# Side-chain swaps in a nanobody against an ApaG domain-containing protein

Target, an ApaG domain-containing protein from Verrucomicrobiota: MASVTGPTPLVLANVQPTGKELPGLRVTVDKVVHHRDVNFPPETPHAFVYFLTISNLSQETVKLLGRKWIIRAPDGTIEIVEGDGIVGETPTLPPGEKFSYNSYHLAGGPLTAEGSFHGTTQSGERIYTRIPVFALTPPSDPS

Starting nanobody, numbered sequentially rather than by an antibody scheme: EVQLVESGGGLVQAGGSLRLSCVASGIKVSSTVLAWYRQPPGNERDWVATISADFTDYADSVKGRFTVSRDNAKNTLYLQMNSLEPEDTATYYCWDILTDIWGQGTLVTVSS

The two are predicted to dock like this:
Amino acid sequence: MASVTGPTPLVLANVQPTGKELPGLRVTVDKVVHHRDVNFPPETPHAFVYFLTISNLSQETVKLLGRKWIIRAPDGTIEIVEGDGIVGETPTLPPGEKFSYNSYHLAGGPLTAEGSFHGTTQSGERIYTRIPVFALTPPSDPS
Amino acid sequence: EVQLVESGGGLVQAGGSLRLSCVASGIKVSSTVLAWYRQPPGNERDWVATISADFTDYADSVKGRFTVSRDNAKNTLYLQMNSLEPEDTATYYCWDILTDIWGQGTLVTVSS
């Protein structure tokens, strides 16, 4: 078979979170900023920069190890992106601590985003938390 | 104050390689969304590549030949350009989408 891996969107082996959802480990989507550039690809002229905060309101110390993103288009098309680390790091969050970062996505029109972060507790128990569904919606009038 | 300074441009033969650097100050490259653009002589700026925490994207014309990366310890964005073609001749700029700050540019000339 001559088919070889080409440059494809990230395809991951497991779309379901592993481990146990940790109560009190929470994700908020703080804001989504829209930017349009005529020099982005014509099919995806919109950039959305979204800001997230992961807050540890549990009694566990958590080490965050990776993330999974699920991006959905209105036509049912799904893009899944999974990777190790968060911004190239594996932050440890004692109870009461937070970690904030931003990311981006190019889009041709409205999308929804959701996903999860996963990690371990101080005892090595595998855990995750869900990213609440949020919209990547271009402004309805010219901006 | 945020500043971006590109370097590494120069004259290279077609088929060759070149690595551009963009050194940031006033912001951490790990905490923002950074892009490479290029402006061919007499033309408008064209998008080349973008890197963020979770995603990296490339213009179709450079996919498979160019690689964007960053070194958080050096606070530097890189563009590795392989298999260069005369059409890649341009001034290359880095851009921070969150602050809307551009670098001064570095000229790349690809001769046939």

All structures and binding changes here are computed predictions, not laboratory measurements.

## Variant 1

Q: In the binder's CDR2, Asp54 salt-bridges target Arg67 and hydrogen-bonds to Trp69, Tyr101 and Ser103, while Phe55 rests on target Val81, Tyr104 and His105. Which way does predicted affinity move with Asp54→Thr/Phe55→Tyr?

A: Downward, so the starting design remains the incumbent, the best so far. No reliable pose emerges. Losing the charge or adding the ring hydroxyl could be responsible.

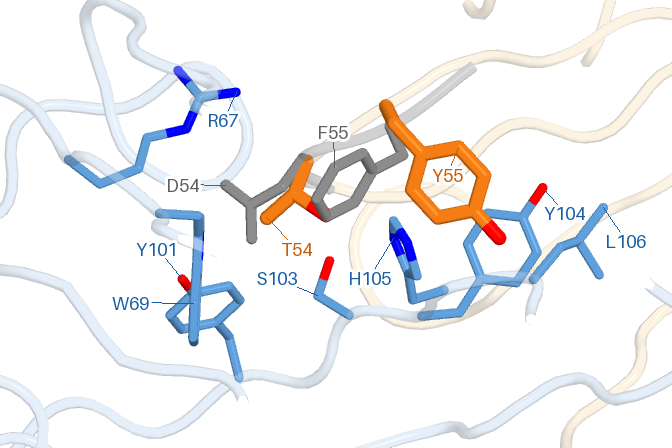
Asp54→Thr/Phe55→Tyr near target Arg67 and Tyr104, with old side chains gray, new ones orange and target residues blue. These views use one predicted model apiece and draw its polar contacts as dashes; the description keeps to bonds found in a majority of the models.

## Variant 2

Q: Binder Thr32 (CDR1) grazes target Asn102, and binder Ser52 (CDR2) lies against target Tyr104. If I introduce Thr32→Lys/Ser52→Thr, does predicted binding go down?

A: Yes, it drops, and the incumbent stays. The binder's placement is too uncertain to suggest why.

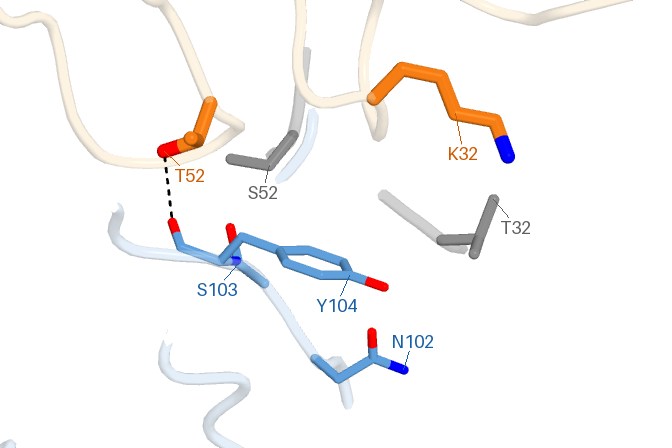
Thr32→Lys/Ser52→Thr beside target Asn102, Ser103 and Tyr104.

## Variant 3

Q: Binder Val33 (CDR1) touches target Val49 and Tyr104, and binder Phe55 meets target Val81, Tyr104 and His105. What does Val33→Ile/Phe55→Lys do to predicted affinity?

A: It raises it, and this variant becomes the incumbent. Ile33 additionally reaches target Ser103, while Lys55 keeps only Tyr104. Binder Asp54 gains target Val87 but loses its bonds to Arg67 and Trp69, and binder Ala53 leaves target Tyr101. Fuller packing by isoleucine may help, though the swaps share the credit.

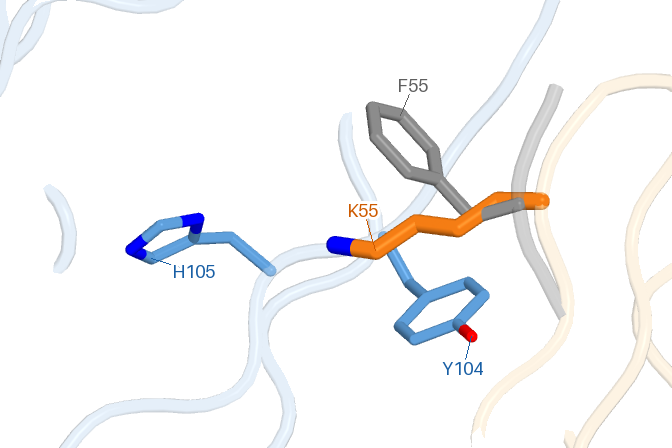
Phe55→Lys beside target Tyr104 and His105.

## Variant 4

Q: In CDR2, binder Thr50 and Asp57 both lean on target Tyr104, and Asp57 hydrogen-bonds to it. Where does modelled affinity go with Thr50→Val/Asp57→Ser?

A: Downward, with no dependable pose, so both are discarded. Serine may be too short to replace aspartate's hydrogen bond, but valine's effect cannot be separated out.

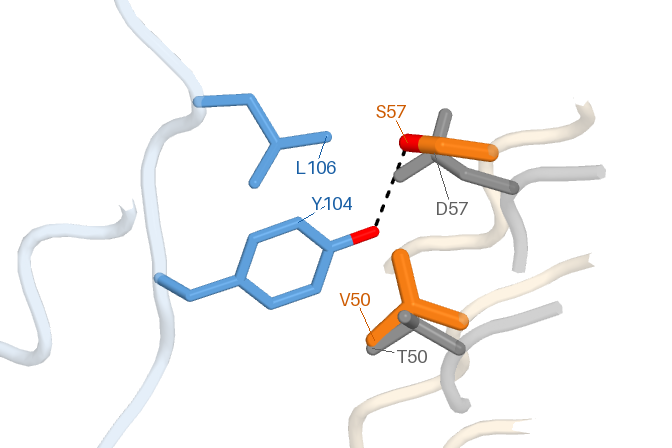
Thr50→Val/Asp57→Ser near target Tyr104 and Leu106.

## Variant 5

Q: Binder Thr50 sits against target Tyr104. If I introduce Thr50→Ile, does predicted binding fall?

A: No, it rises sharply, giving a new incumbent. Ile50 touches the same tyrosine. A larger, wholly nonpolar side chain probably covers the aromatic ring better and avoids burying a hydroxyl.

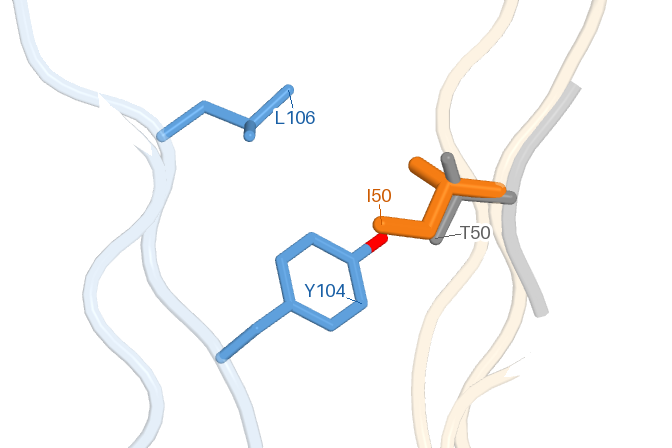
Thr50→Ile near target Tyr104 and Leu106.

## Variant 6

Q: Binder Ile51 (CDR2) only brushes target Tyr104. What is Ile51→Val expected to do to affinity?

A: It leaves it about the same, and the incumbent stays. Val51 is equally peripheral, so the missing carbon presumably contributes little.

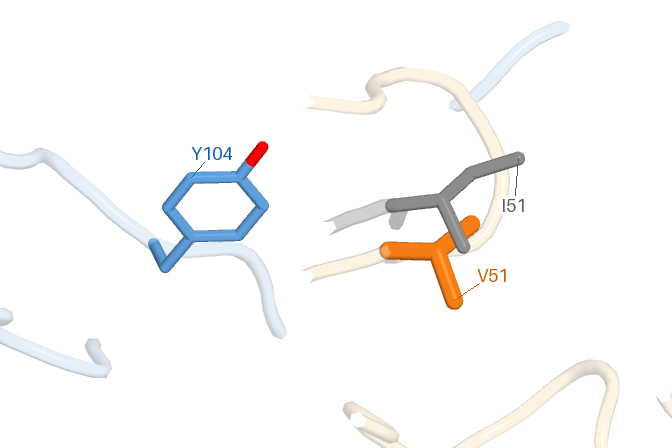
Ile51→Val beside target Tyr104.

## Variant 7

Q: Binder Ser31 (CDR1) has a backbone hydrogen bond with target Asn102, and binder Ile50 presses on target Tyr104. Which way does predicted affinity move with Ser31→Asn/Ile50→Thr?

A: Steeply downward, so neither is kept. Both contacts survive, but undoing the beneficial isoleucine is the likely cost. Asn31's share is unknown.

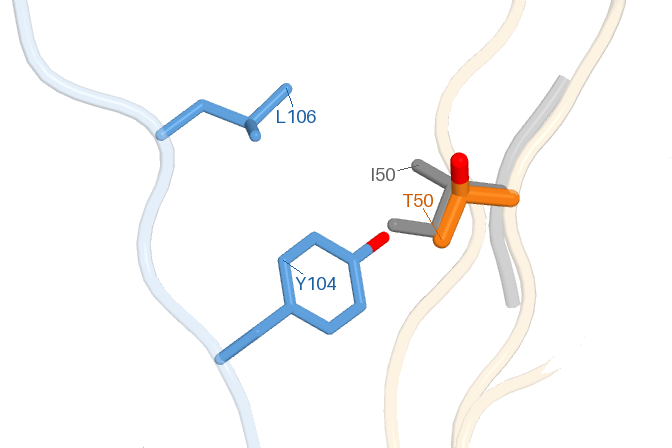
Ile50→Thr near target Tyr104 and Leu106.

## Variant 8

Q: Binder Asp57 makes side-chain and backbone hydrogen bonds with target Tyr104 and nestles against it and Leu106. With Asp57→Leu, does modelled binding go down?

A: Yes, it drops heavily, and Asp57 stays. No trustworthy pose forms. Leucine is similar in shape but its side chain cannot hydrogen-bond, suggesting that this spot needs polarity.

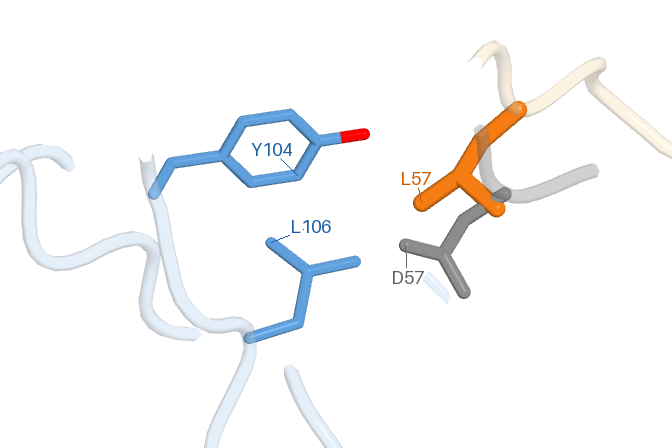
Asp57→Leu near target Tyr104 and Leu106.

## Variant 9

Q: Binder Asp54 touches target Val87 and hydrogen-bonds to Ser103, while binder Lys55 lies along target Tyr104. What does Asp54→Ser/Lys55→Val do to predicted affinity?

A: It reduces it, and the incumbent stands. Both positions keep their packing partners, and binder Ile50 gains a backbone hydrogen bond with target Tyr104. The Ser103 bond disappears, which may contribute.

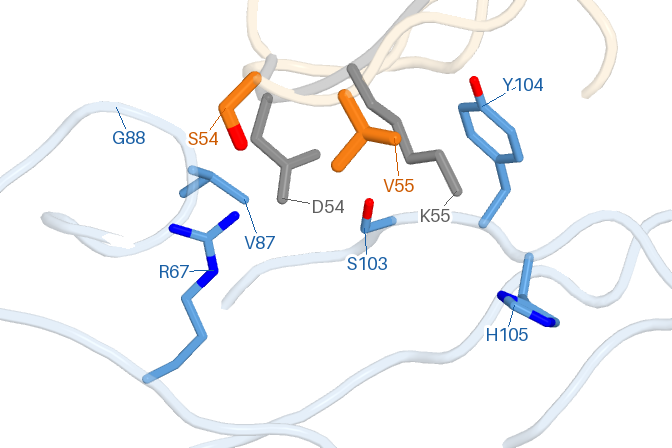
Asp54→Ser/Lys55→Val near target Val87, Ser103 and Tyr104.

## Variant 10

Q: Binder Lys55 rests on target Tyr104. Which direction does computed affinity take with Lys55→Tyr?

A: Far downward, so lysine stays. As in variant 1, which also carries Tyr55, the pose is unreliable. A rigid, hydroxyl-tipped ring may fit less readily than flexible lysine.

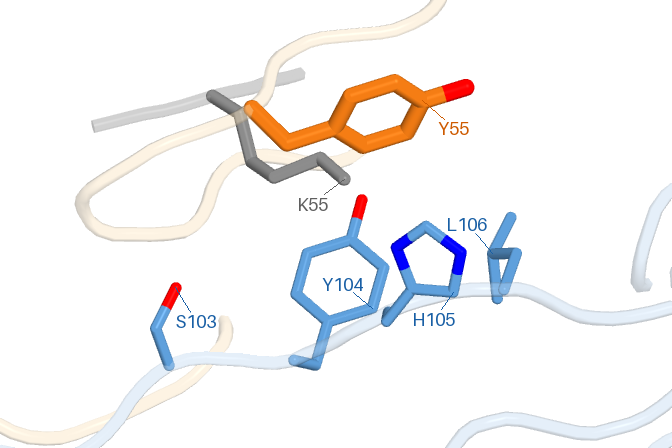
Lys55→Tyr near target Tyr104 and His105.

## Variant 11

Q: Binder Ser52 and Asp54 both hydrogen-bond to target Ser103, and they touch target Tyr104 and Val87, respectively. If I introduce Ser52→Thr/Asp54→Gly, does predicted binding weaken?

A: Yes, greatly, and the incumbent remains. Thr52 still meets Tyr104, but Gly54 only skims target Val87 and Gly88. Both Ser103 bonds vanish, as does binder Asp57's backbone bond with Tyr104. Losing these without replacement is a plausible cause.

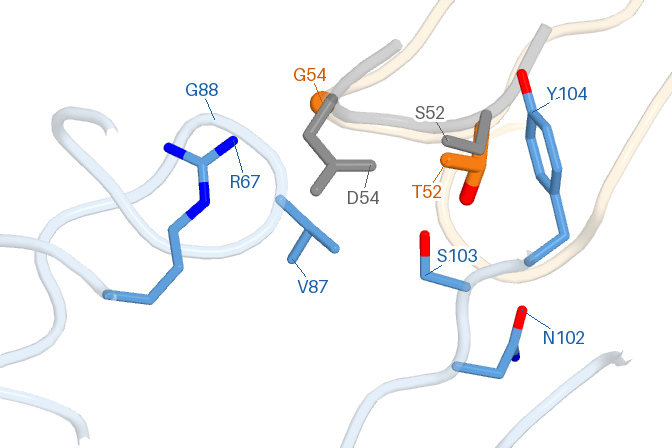
Ser52→Thr/Asp54→Gly near target Val87, Ser103 and Tyr104.

## Variant 12

Q: Binder Ile33 fits against target Val49, Ser103 and Tyr104, and binder Ala53 (CDR2) against target Val87. What does Ile33→Thr/Ala53→Tyr do to modelled affinity?

A: It lowers it, so both are dropped. Tyr53 keeps Val87, but the pose shifts. Thr33 leaves Ser103 and, with binder Thr32, gains hydrogen bonds to target Asn102, while binder Arg45 loses its backbone bond with target Asn39. The new bonds apparently cannot offset the disturbed fit.

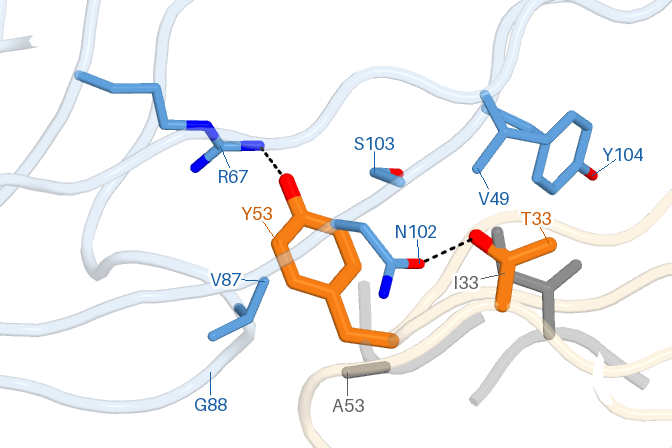
Ile33→Thr/Ala53→Tyr near target Val49, Val87 and Asn102.

## Variant 13

Q: Binder Asp54 contacts target Val87 and hydrogen-bonds to Ser103. Where does predicted affinity head with Asp54→Gln?

A: Downward, and Asp54 stays. Gln54 still touches Val87 and bonds to its backbone instead of to Ser103. The shorter, charged aspartate seems to suit this spot better.

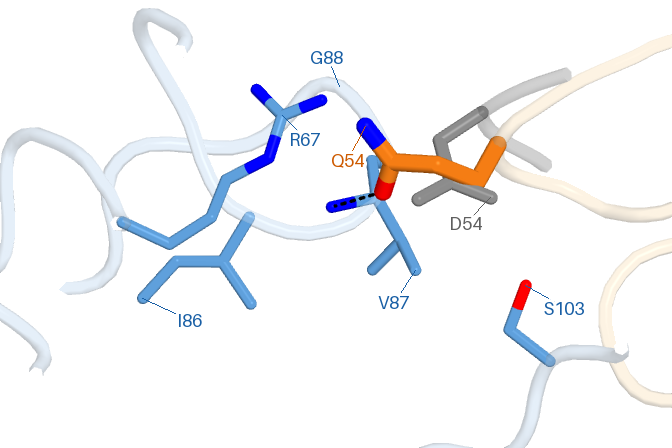
Asp54→Gln near target Val87 and Ser103.

## Variant 14

Q: Binder Ile50 lies against target Tyr104, which binder Thr56 (CDR2) scarcely reaches. If I introduce Ile50→Thr/Thr56→Lys, does expected binding go down?

A: Yes, it drops, leaving the incumbent in place. Thr50 still touches the tyrosine and Lys56 remains marginal, so poorer nonpolar coverage at position 50 is again the likely reason.

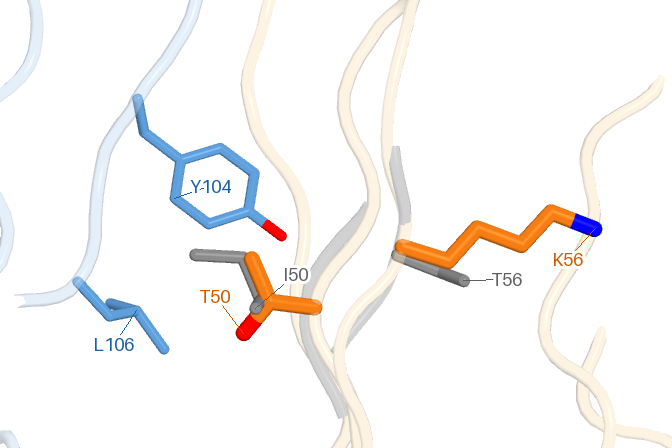
Ile50→Thr/Thr56→Lys near target Tyr104 and Leu106.

## Variant 15

Q: Binder Ala53 meets target Val87, and binder Lys55 meets target Tyr104. What does Ala53→Thr/Lys55→Ala do to predicted affinity?

A: It reduces it sharply, and neither is kept. Both contacts persist, although binder Arg45 loses its backbone bond with target Asn39. The contacts alone hardly explain so large a fall.

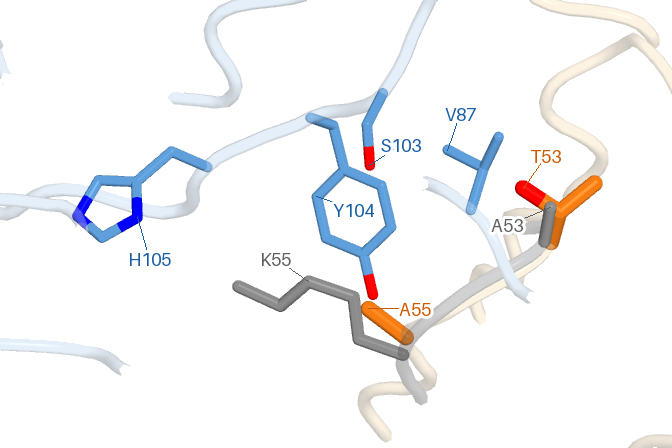
Ala53→Thr/Lys55→Ala near target Val87 and Tyr104.

## Variant 16

Q: Binder Ser31 has a backbone bond with target Asn102, while binder Ser52 bonds to target Ser103 and touches Tyr104. Which way does modelled affinity move with Ser31→Lys/Ser52→Arg?

A: Upward, making this the incumbent. Arg52 spans target Val87, Ser103 and Tyr104 and hydrogen-bonds to Asn102's backbone and side chain. Lys31 merely brushes target Glu89 and Asn102. Binder Asp54 loses its Val87 and Ser103 contacts, and binder Asp57 its backbone bond. Arginine's reach may outweigh these losses, though neither swap is tested alone.

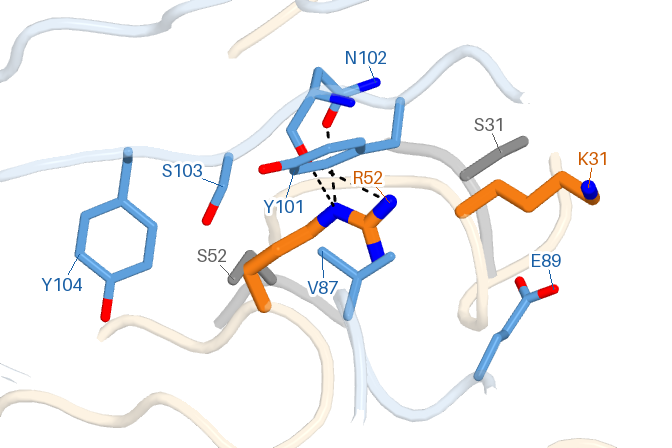
Ser31→Lys/Ser52→Arg near target Val87, Glu89, Asn102 and Tyr104.

## Variant 17

Q: Binder Thr56 grazes target Tyr104, and binder Leu98 (CDR3) sits on target Val49 and Phe51. If I introduce Thr56→Ala/Leu98→Thr, does predicted binding go down?

A: No, it goes up, and this variant becomes the incumbent. Ala56 stays peripheral, and Thr98 only skirts target Val49, Phe51 and Asn102. With less packing than before, the contacts do not explain the gain.

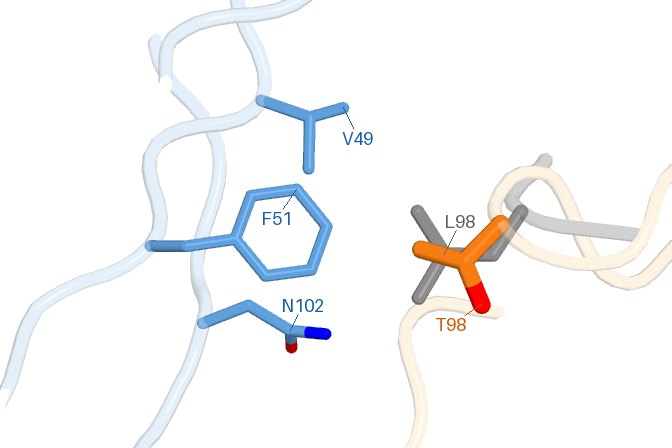
Leu98→Thr near target Val49, Phe51 and Asn102.

## What the target wants

Variant 17 is the best overall, with a confidently modelled interface and far better predicted binding than the start. It carries Ser31→Lys/Val33→Ile/Thr50→Ile/Ser52→Arg/Phe55→Lys/Thr56→Ala/Leu98→Thr.

Final sequence: EVQLVESGGGLVQAGGSLRLSCVASGIKVSKTILAWYRQPPGNERDWVAIIRADKADYADSVKGRFTVSRDNAKNTLYLQMNSLEPEDTATYYCWDITTDIWGQGTLVTVSS

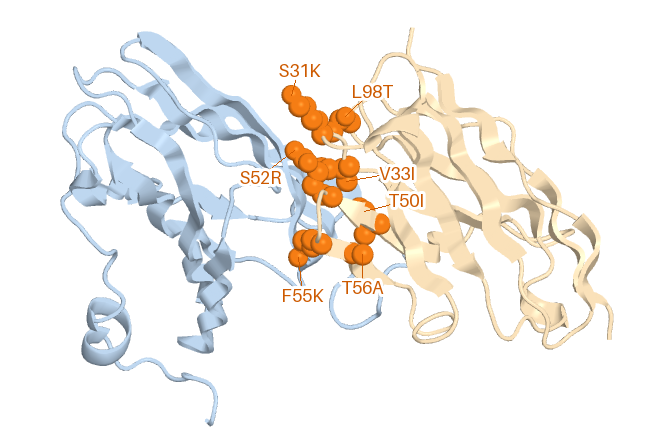
The whole final complex, with the target pale blue, the binder pale orange and the changed side chains as orange spheres.

The predictions favor a binder that surrounds target Tyr104. The clearest preferences are nonpolar isoleucine at binder position 50 and hydrogen-bonding aspartate at 57. Paired swaps also support isoleucine at 33, a long arginine at 52 reaching target Asn102, and flexible lysine at 55. Small Ala53 beside target Val87 and Asp54 fare better than their tested replacements.

Other support comes from unvaried binder residues: Tyr37 bonds to target Asp37, Arg45 and Asp46 meet target Asn39, Trp47 covers target Asn39 through Pro41, and Ile97 touches target His35 and Val49. Binder Asp60 lies near the like-charged target Glu43, a possible liability left untested.

The predictions argue against threonine at binder position 50, leucine at 57, tyrosine at 55 and glutamine at 54, and less directly against threonine at 52 or larger residues at 53.